Student: The target is the sulfur carrier subunit of molybdopterin synthase, from Bacillales. Its sequence is: MINVLLFAGIREKAGRDTIRCERKGITVGELKLWLAETYPELADDMKRVMIAVNEEFADDSTVLKDGDQVAVIPPVSGG

The binder is a nanobody, starting as: QVQLQESGGGLVQAGGSLRLSCAASGNKLSIGVMGWYRQAPGKEREFVAAILRSGSAEYADSVKGRFTISRDNAKNTVYLQMNSLKPEDTAVYYCASIINGYWGQGTQVTVSS

Modelled complex:
Amino acid sequence: MINVLLFAGIREKAGRDTIRCERKGITVGELKLWLAETYPELADDMKRVMIAVNEEFADDSTVLKDGDQVAVIPPVSGG
Amino acid sequence: QVQLQESGGGLVQAGGSLRLSCAASGNKLSIGVMGWYRQAPGKEREFVAAILRSGSAEYADSVKGRFTISRDNAKNTVYLQMNSLKPEDTAVYYCASIINGYWGQGTQVTVSS
């Protein structure tokens, strides 16, 4: 199980602080696609977010493992 | 009351360096992700760099290899070391608490050709 942590505007759009993903052996990029598909309200945000895995910035090729904590870090809302 | 105060901006020749500082008053940087953004005249604010509490950093492609973000958690201060500056780096630079959405007032950086 992968724990996805949401913050700020993304948390507000999703109406929750966390999302639980039970997929195994997926990459960060694949997780973003799954989030965009499963939660269409987040789809545009997934194009612009930074991802941290266990307190470390990660790129799309990073492979996720069971128990990983994934933070979806939004861009700062701007004018 | 939480405030972010940028400093260190100014006028510099192309190829030069500046170091920006962002001090947080009444706040601990342990609460989240800190970053630097910039806005040139007539353009939207754009991402420059971010740093996690762990010290892990991310950069916009246009500044990789030239800029370095760092933090001193004991001083509640985030830094942006800007080397090899180019005229296209000219902008107002803003410090941000990304998770909380707080912004500083900005500091002007002007790079002359």
């Amino acid at each position: 199980m992968i724990n996805v942590l949401l913050f700020a505007g993304i948390r507000e759009k999703a109406g929750r602080d966390t999302i639980r993903c039970e997929r195994k052996g997926i990459t960060v990029g694949e997780l973003k696609l799954w989030l965009a598909e499963t939660y269409p309200e987040l789809a545009d945000d997934m194009k612009r977010v930074m991802i941290a895995v266990n307190e470390e910035f990660a790129d799309d090729s990073t492979v996720l493992k069971d128990g990983d904590q994934v933070a979806v870090i939004p861009p700062v809302s701007g004018g | 009351q939480v405030q972010l105060q940028e400093s260190g901006g100014g006028l510099v020749q192309a190829g030069g360096s500046l170091r920006l500082s962002c001090a947080a008053s009444g706040n601990k940087l342990s609460i989240g992700v800190m970053g630097w953004y910039r806005q040139a005249p007539g353009k939207e604010r754009e991402f420059v760099a971010a740093i996690l509490r762990s010290g892990s950093a991310e950069y916009a492609d246009s500044v990789k290899g030239r800029f370095t973000i760092s933090r001193d958690n004991a001083k509640n201060t985030v830094y942006l070391q800007m080397n090899s500056l180019k005229p296209e780096d000219t902008a107002v630079y803003y410090c941000a608490s990304i998770i909380n959405g707080y912004w500083g007032q900005g500091t002007q950086v002007t790079v002359s050709s």

Where does it sit?

Tutor: On a largely hydrophobic patch formed by the target's F7, M50, F57, I73 and V76, beside the acidic E55 and E56. Numbering runs sequentially along each chain, without an antibody scheme. All structures and binding effects here are computed, not measured.

Student: The first swap is E58K in the binder's CDR2, where the glutamate rests on target F57. Is this variant predicted to bind more strongly?

Tutor: Yes, it appears to, and it becomes the best design so far. K58 lies against both M50 and F57 of the target. Its long stem probably covers them better, and shedding negative charge may suit this acidic neighborhood.

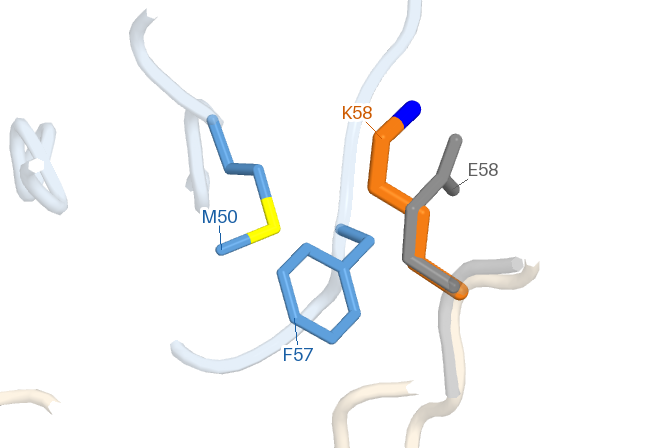
E58K beside target M50 and F57, with the old side chain gray, the new one orange and target residues blue. These views use one predicted model apiece and draw its polar contacts as dashes; a bond that most other predictions lack is treated as absent in the text.

Student: Binder S56 hydrogen-bonds to target E56 and the backbone of F57. Identify the impact of S56Y.

Tutor: Predicted binding strength falls sharply, so serine stays. No reliable pose emerges. A bulky ring probably cannot fit where the small hydroxyl reaches the target's backbone.

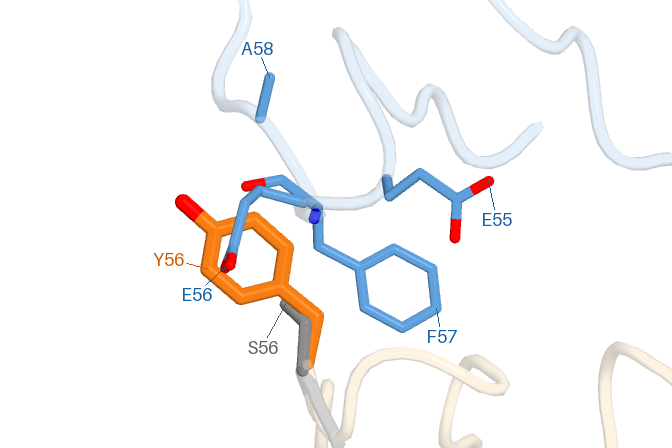
S56Y laid onto the earlier pose, near target E55, E56 and F57.

Student: Binder A50 sits on target M50 and F57, S54 hydrogen-bonds to E55's backbone, and A96 grazes V76. Will the target be bound less tightly after A50R, S54R and A96V?

Tutor: Yes, far less tightly in the prediction, and the swaps are dropped. The model cannot place the binder confidently. Arginine might crowd the hydrophobic surface, but no single swap can be blamed.

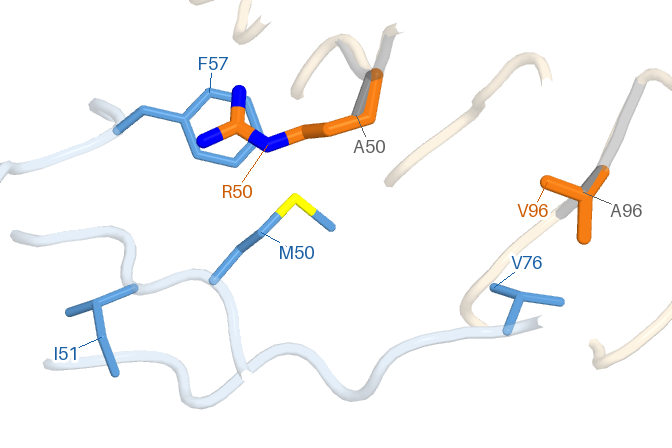
A50R and A96V laid onto the earlier pose, near target M50, F57 and V76.

Student: Binder A57 only brushes target F57. Weaker or stronger with A57Q?

Tutor: Neither, as modelled, so alanine stays. Glutamine makes the same faint contact, suggesting that this side chain points mostly away from the target.

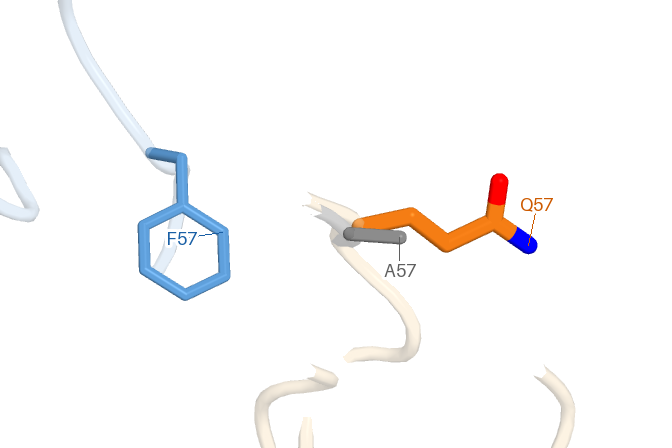
A57Q beside target F57.

Student: Binder L52 lies against target E55, E56 and F57, while I51 and A57 skim F57. What's the likely effect of I51M, L52R and A57W?

Tutor: Likely a large loss in binding, and none is kept. With no dependable pose, the cause is unclear, though nearby glutamates evidently do not guarantee that a design adding arginine fares well.

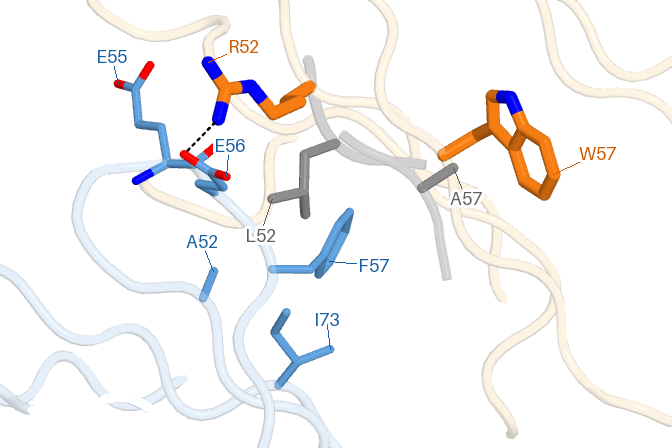
L52R and A57W near target E55, E56 and F57.

Student: In CDR3, binder I98 touches target V76, and G101 has no steady contact. Up, down, or flat: binding after I98L and G101E?

Tutor: Up, by prediction, giving a new best design so far. L98 packs against target I73, and E101 reaches A8. The wider coverage may explain the gain, though the swaps share any credit.

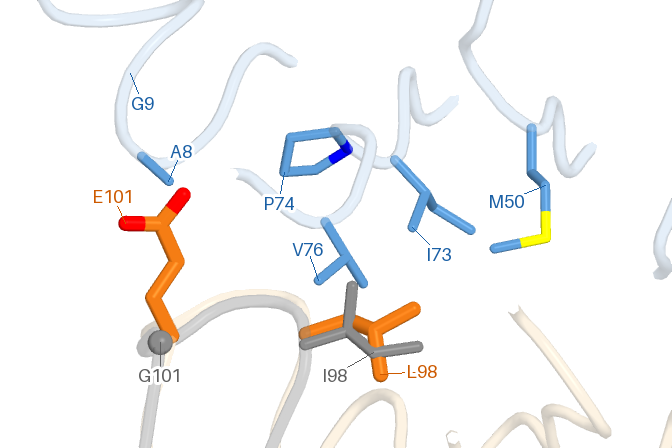
I98L and G101E near target A8, I73 and V76.

Student: Binder L52 still contacts target E55, E56 and F57. Is the L52F variant predicted to bind more strongly?

Tutor: No, it appears to bind more weakly, so leucine remains. The ring reaches target A52 and I73 but leaves E56. A flat aromatic probably fits this spot less well than a branched aliphatic chain.

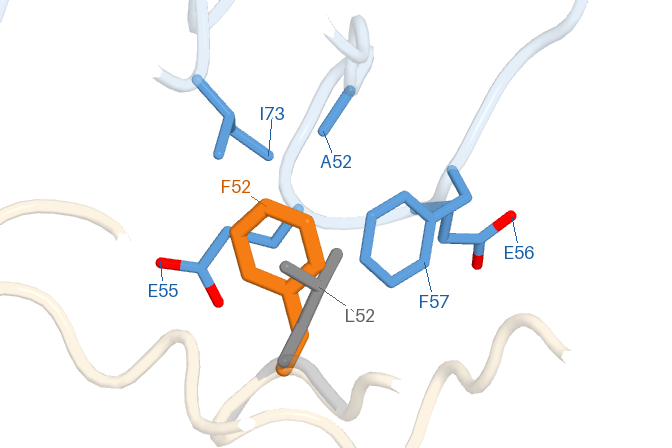
L52F among target A52, E55, E56, F57 and I73.

Student: Identify the impact of A50F with L52H, replacing the binder's alanine on target M50 and F57 and its leucine on E55, E56 and F57.

Tutor: Computed binding strength decreases greatly, and the pair is discarded. The pose is uncertain. Both rings could be competing for room around target F57.

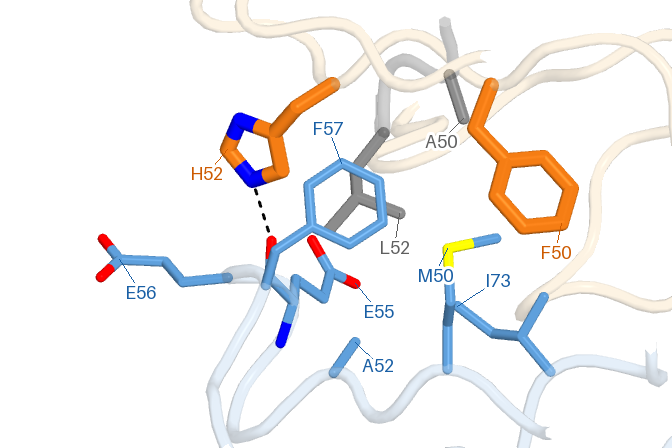
L52H and A50F near target M50, E55, E56 and F57.

Student: Binder I99 leans on target F7. Will the target be bound less tightly after I99L?

Tutor: No, more tightly, the model suggests, and the swap is carried forward. L99 keeps F7 and adds target I73. Leucine branches farther from the backbone, which seems to let it span both.

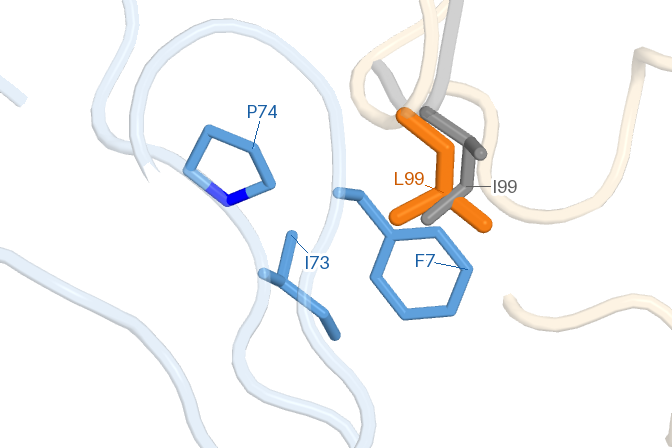
I99L near target F7, I73 and P74.

Student: Weaker or stronger with L52Y, replacing the binder leucine that meets target E55, E56 and F57?

Tutor: Predicted weaker, so it is set aside. Tyrosine reaches target M50 and A52, and the pose shifts. Binder V33 and R53 pick up E55, but V33 leaves I73, A50 leaves F57, and S54 loses its hydrogen bond to E55's backbone. Making room for the ring apparently costs more than it earns.

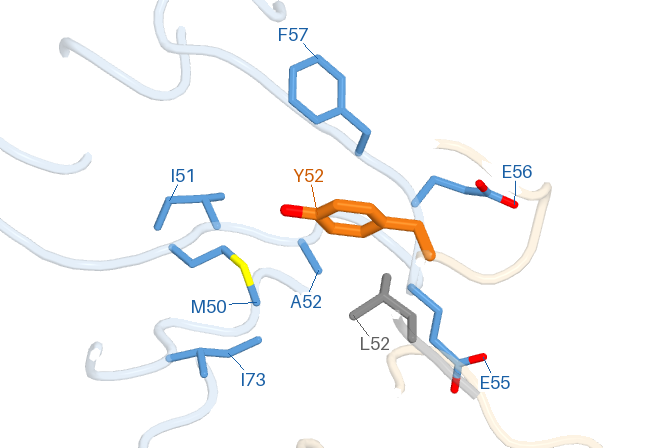
L52Y among target M50, A52, E55, E56 and F57.

Student: Binder L99 spans target F7 and I73. What's the likely effect of L99W?

Tutor: Likely a severe loss in binding, so leucine stays. Tryptophan holds F7 but loses I73, perhaps because it is too broad to settle between them.

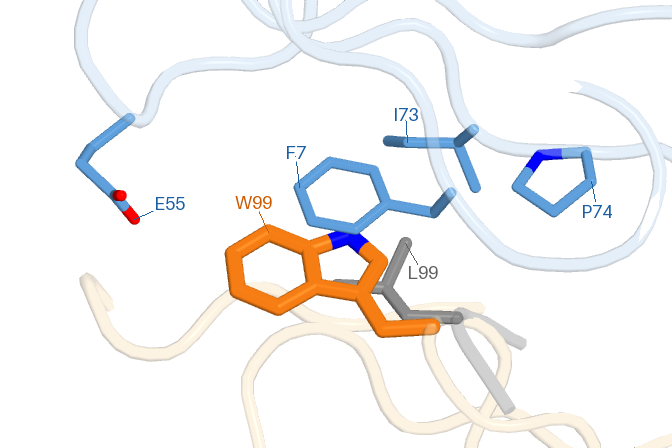
L99W near target F7, I73 and P74.

Student: Binder A50 touches target M50 and F57, L52 touches E55 through F57, and L99 touches F7 and I73. Up, down, or flat after A50S, L52Y and L99I?

Tutor: Far down in the prediction, with no trustworthy pose, and all are dropped. Tyrosine at 52 and isoleucine at 99 have each fared worse than leucine, so serine's part is unknown.

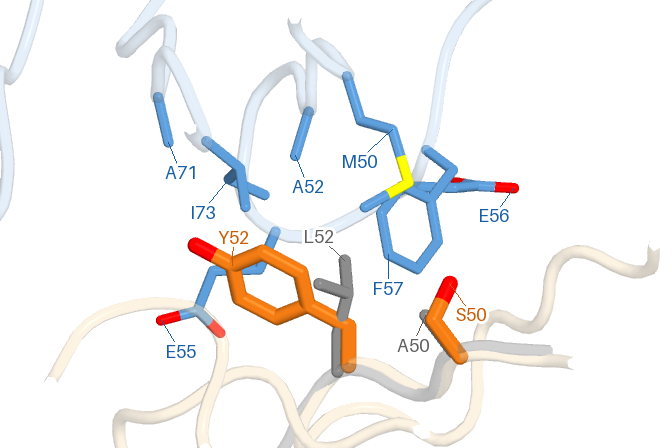
L52Y and A50S near target M50, A52, E55 and F57.

Student: Binder S56 bonds to target E56 and F57, L98 now covers I73 and V76, and L99 covers F7 and I73. Is the variant with S56T, L98Y and L99N predicted to bind more strongly?

Tutor: No, it appears much weaker, and it is not kept. New backbone hydrogen bonds link T56 to target E55, Y98 to A8 and N99 to R11. However, serine's bonds disappear, N99 misses I73, and binder A50 leaves F57. Those losses probably outweigh the additions.

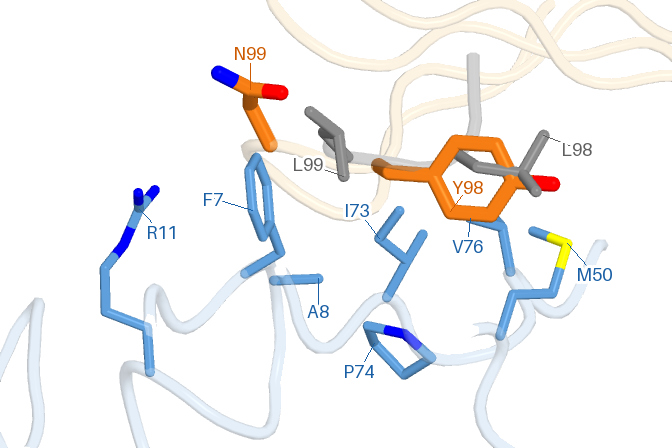
L98Y and L99N near target F7, A8, R11, I73 and V76.

Student: Binder L29, in CDR1, and N100 make no lasting target contact, and A57 grazes F57. Identify the impact of L29E, A57T and N100V.

Tutor: Predicted binding strength increases, making this the best design so far. E29 packs on target F7 and forms a salt bridge with R11, while T57 and V100 only brush the target. Binder E101 also gains P74 and a hydrogen bond to G9's backbone. The charge pair is a plausible cause, but this step does not isolate it.

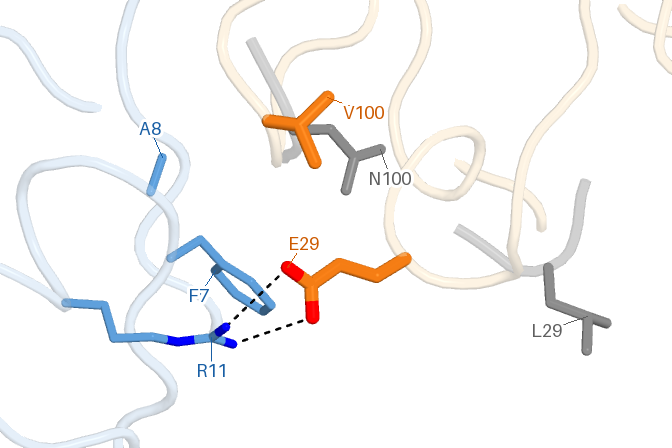
L29E and N100V near target F7, A8 and R11, with the old binder laid onto the new pose.

Student: Binder S30 and G32 have no steady target contact, and L52 rests on E55, E56 and F57. Will the target be bound less tightly after S30A, G32A and L52I?

Tutor: No, it is expected to be held more tightly, and all are kept. I52 touches the same residues, and neither alanine engages the target, so the contacts do not explain the gain. The alanines might steady CDR1.

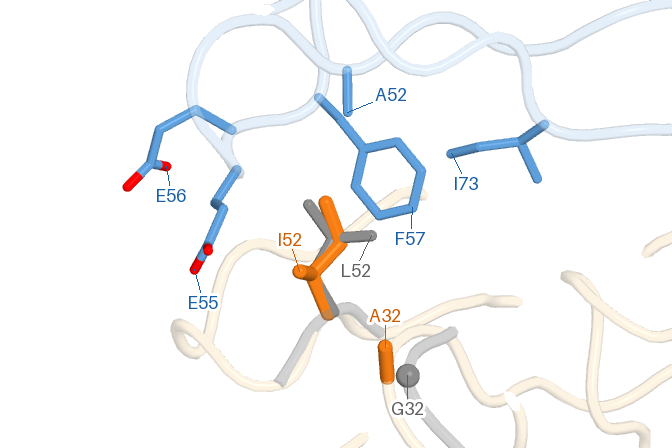
L52I and G32A, with target E55, E56 and F57.

Student: Binder I51 skims target F57, I52 meets E55 through F57, and E101 touches A8 and P74 and bonds to G9. Weaker or stronger with I51A, I52V and E101P?

Tutor: Much weaker, as computed, so these are dropped. V52 loses target E56, binder S54 stops packing on E55, and P101 retains only A8. Shorter side chains and the lost hydrogen bond may all contribute.

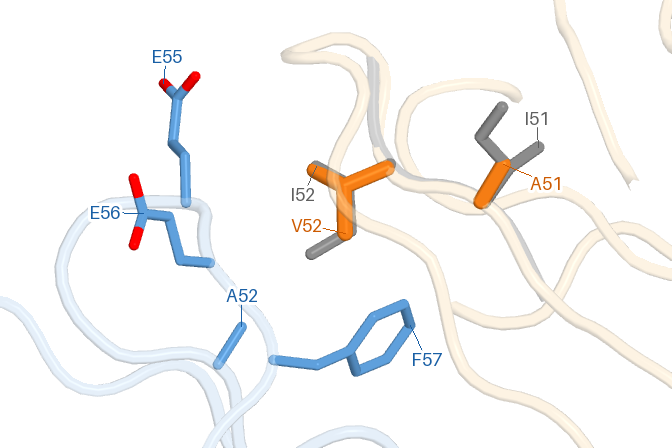
I52V and I51A near target E55, E56 and F57.

Student: Which design is best overall?

Tutor: The one carrying L29E, S30A, G32A, L52I, A57T, E58K, I98L, I99L, N100V and G101E. It is predicted to bind far better than the start, with a confidently modelled interface: QVQLQESGGGLVQAGGSLRLSCAASGNKEAIAVMGWYRQAPGKEREFVAAIIRSGSTKYADSVKGRFTISRDNAKNTVYLQMNSLKPEDTAVYYCASLLVEYWGQGTQVTVSS

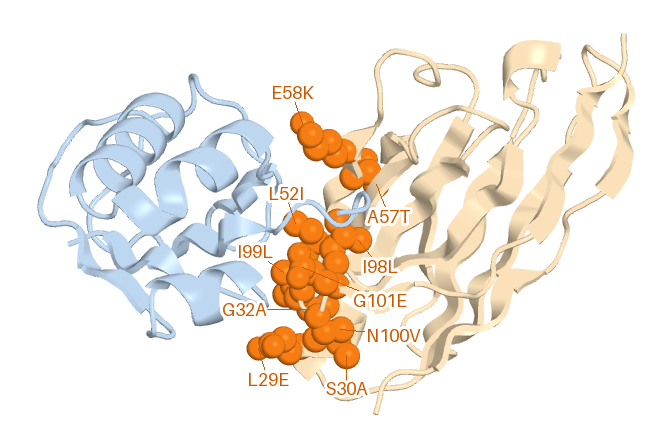
The final complex, with the target pale blue, the binder pale orange and side chains that differ from the start as orange spheres.

Student: What does this target want from a binder?

Tutor: The predictions favor close-fitting aliphatic side chains over its hydrophobic patch: binder leucines at 98 and 99 on target V76, I73 and F7, and isoleucine or leucine at 52 against E55 through F57. Binder V33, Y37, F47 and W103 complete the cover of I73, V76 and M50.

Around target F57, they favor a small alanine at binder position 50, hydrogen-bonding serines at 54 and 56, and lysine at 58, while 57 tolerates some variation. At the other edge, the best design places glutamates at 29, opposite target R11, and at 101, by G9's backbone, though neither is tested alone.

They argue against aromatic rings at binder 52 and 56 and tryptophan at 99. Every design replacing A50 also fares badly, always alongside other swaps. New contacts seem to help only when the existing packing and hydrogen bonds largely survive.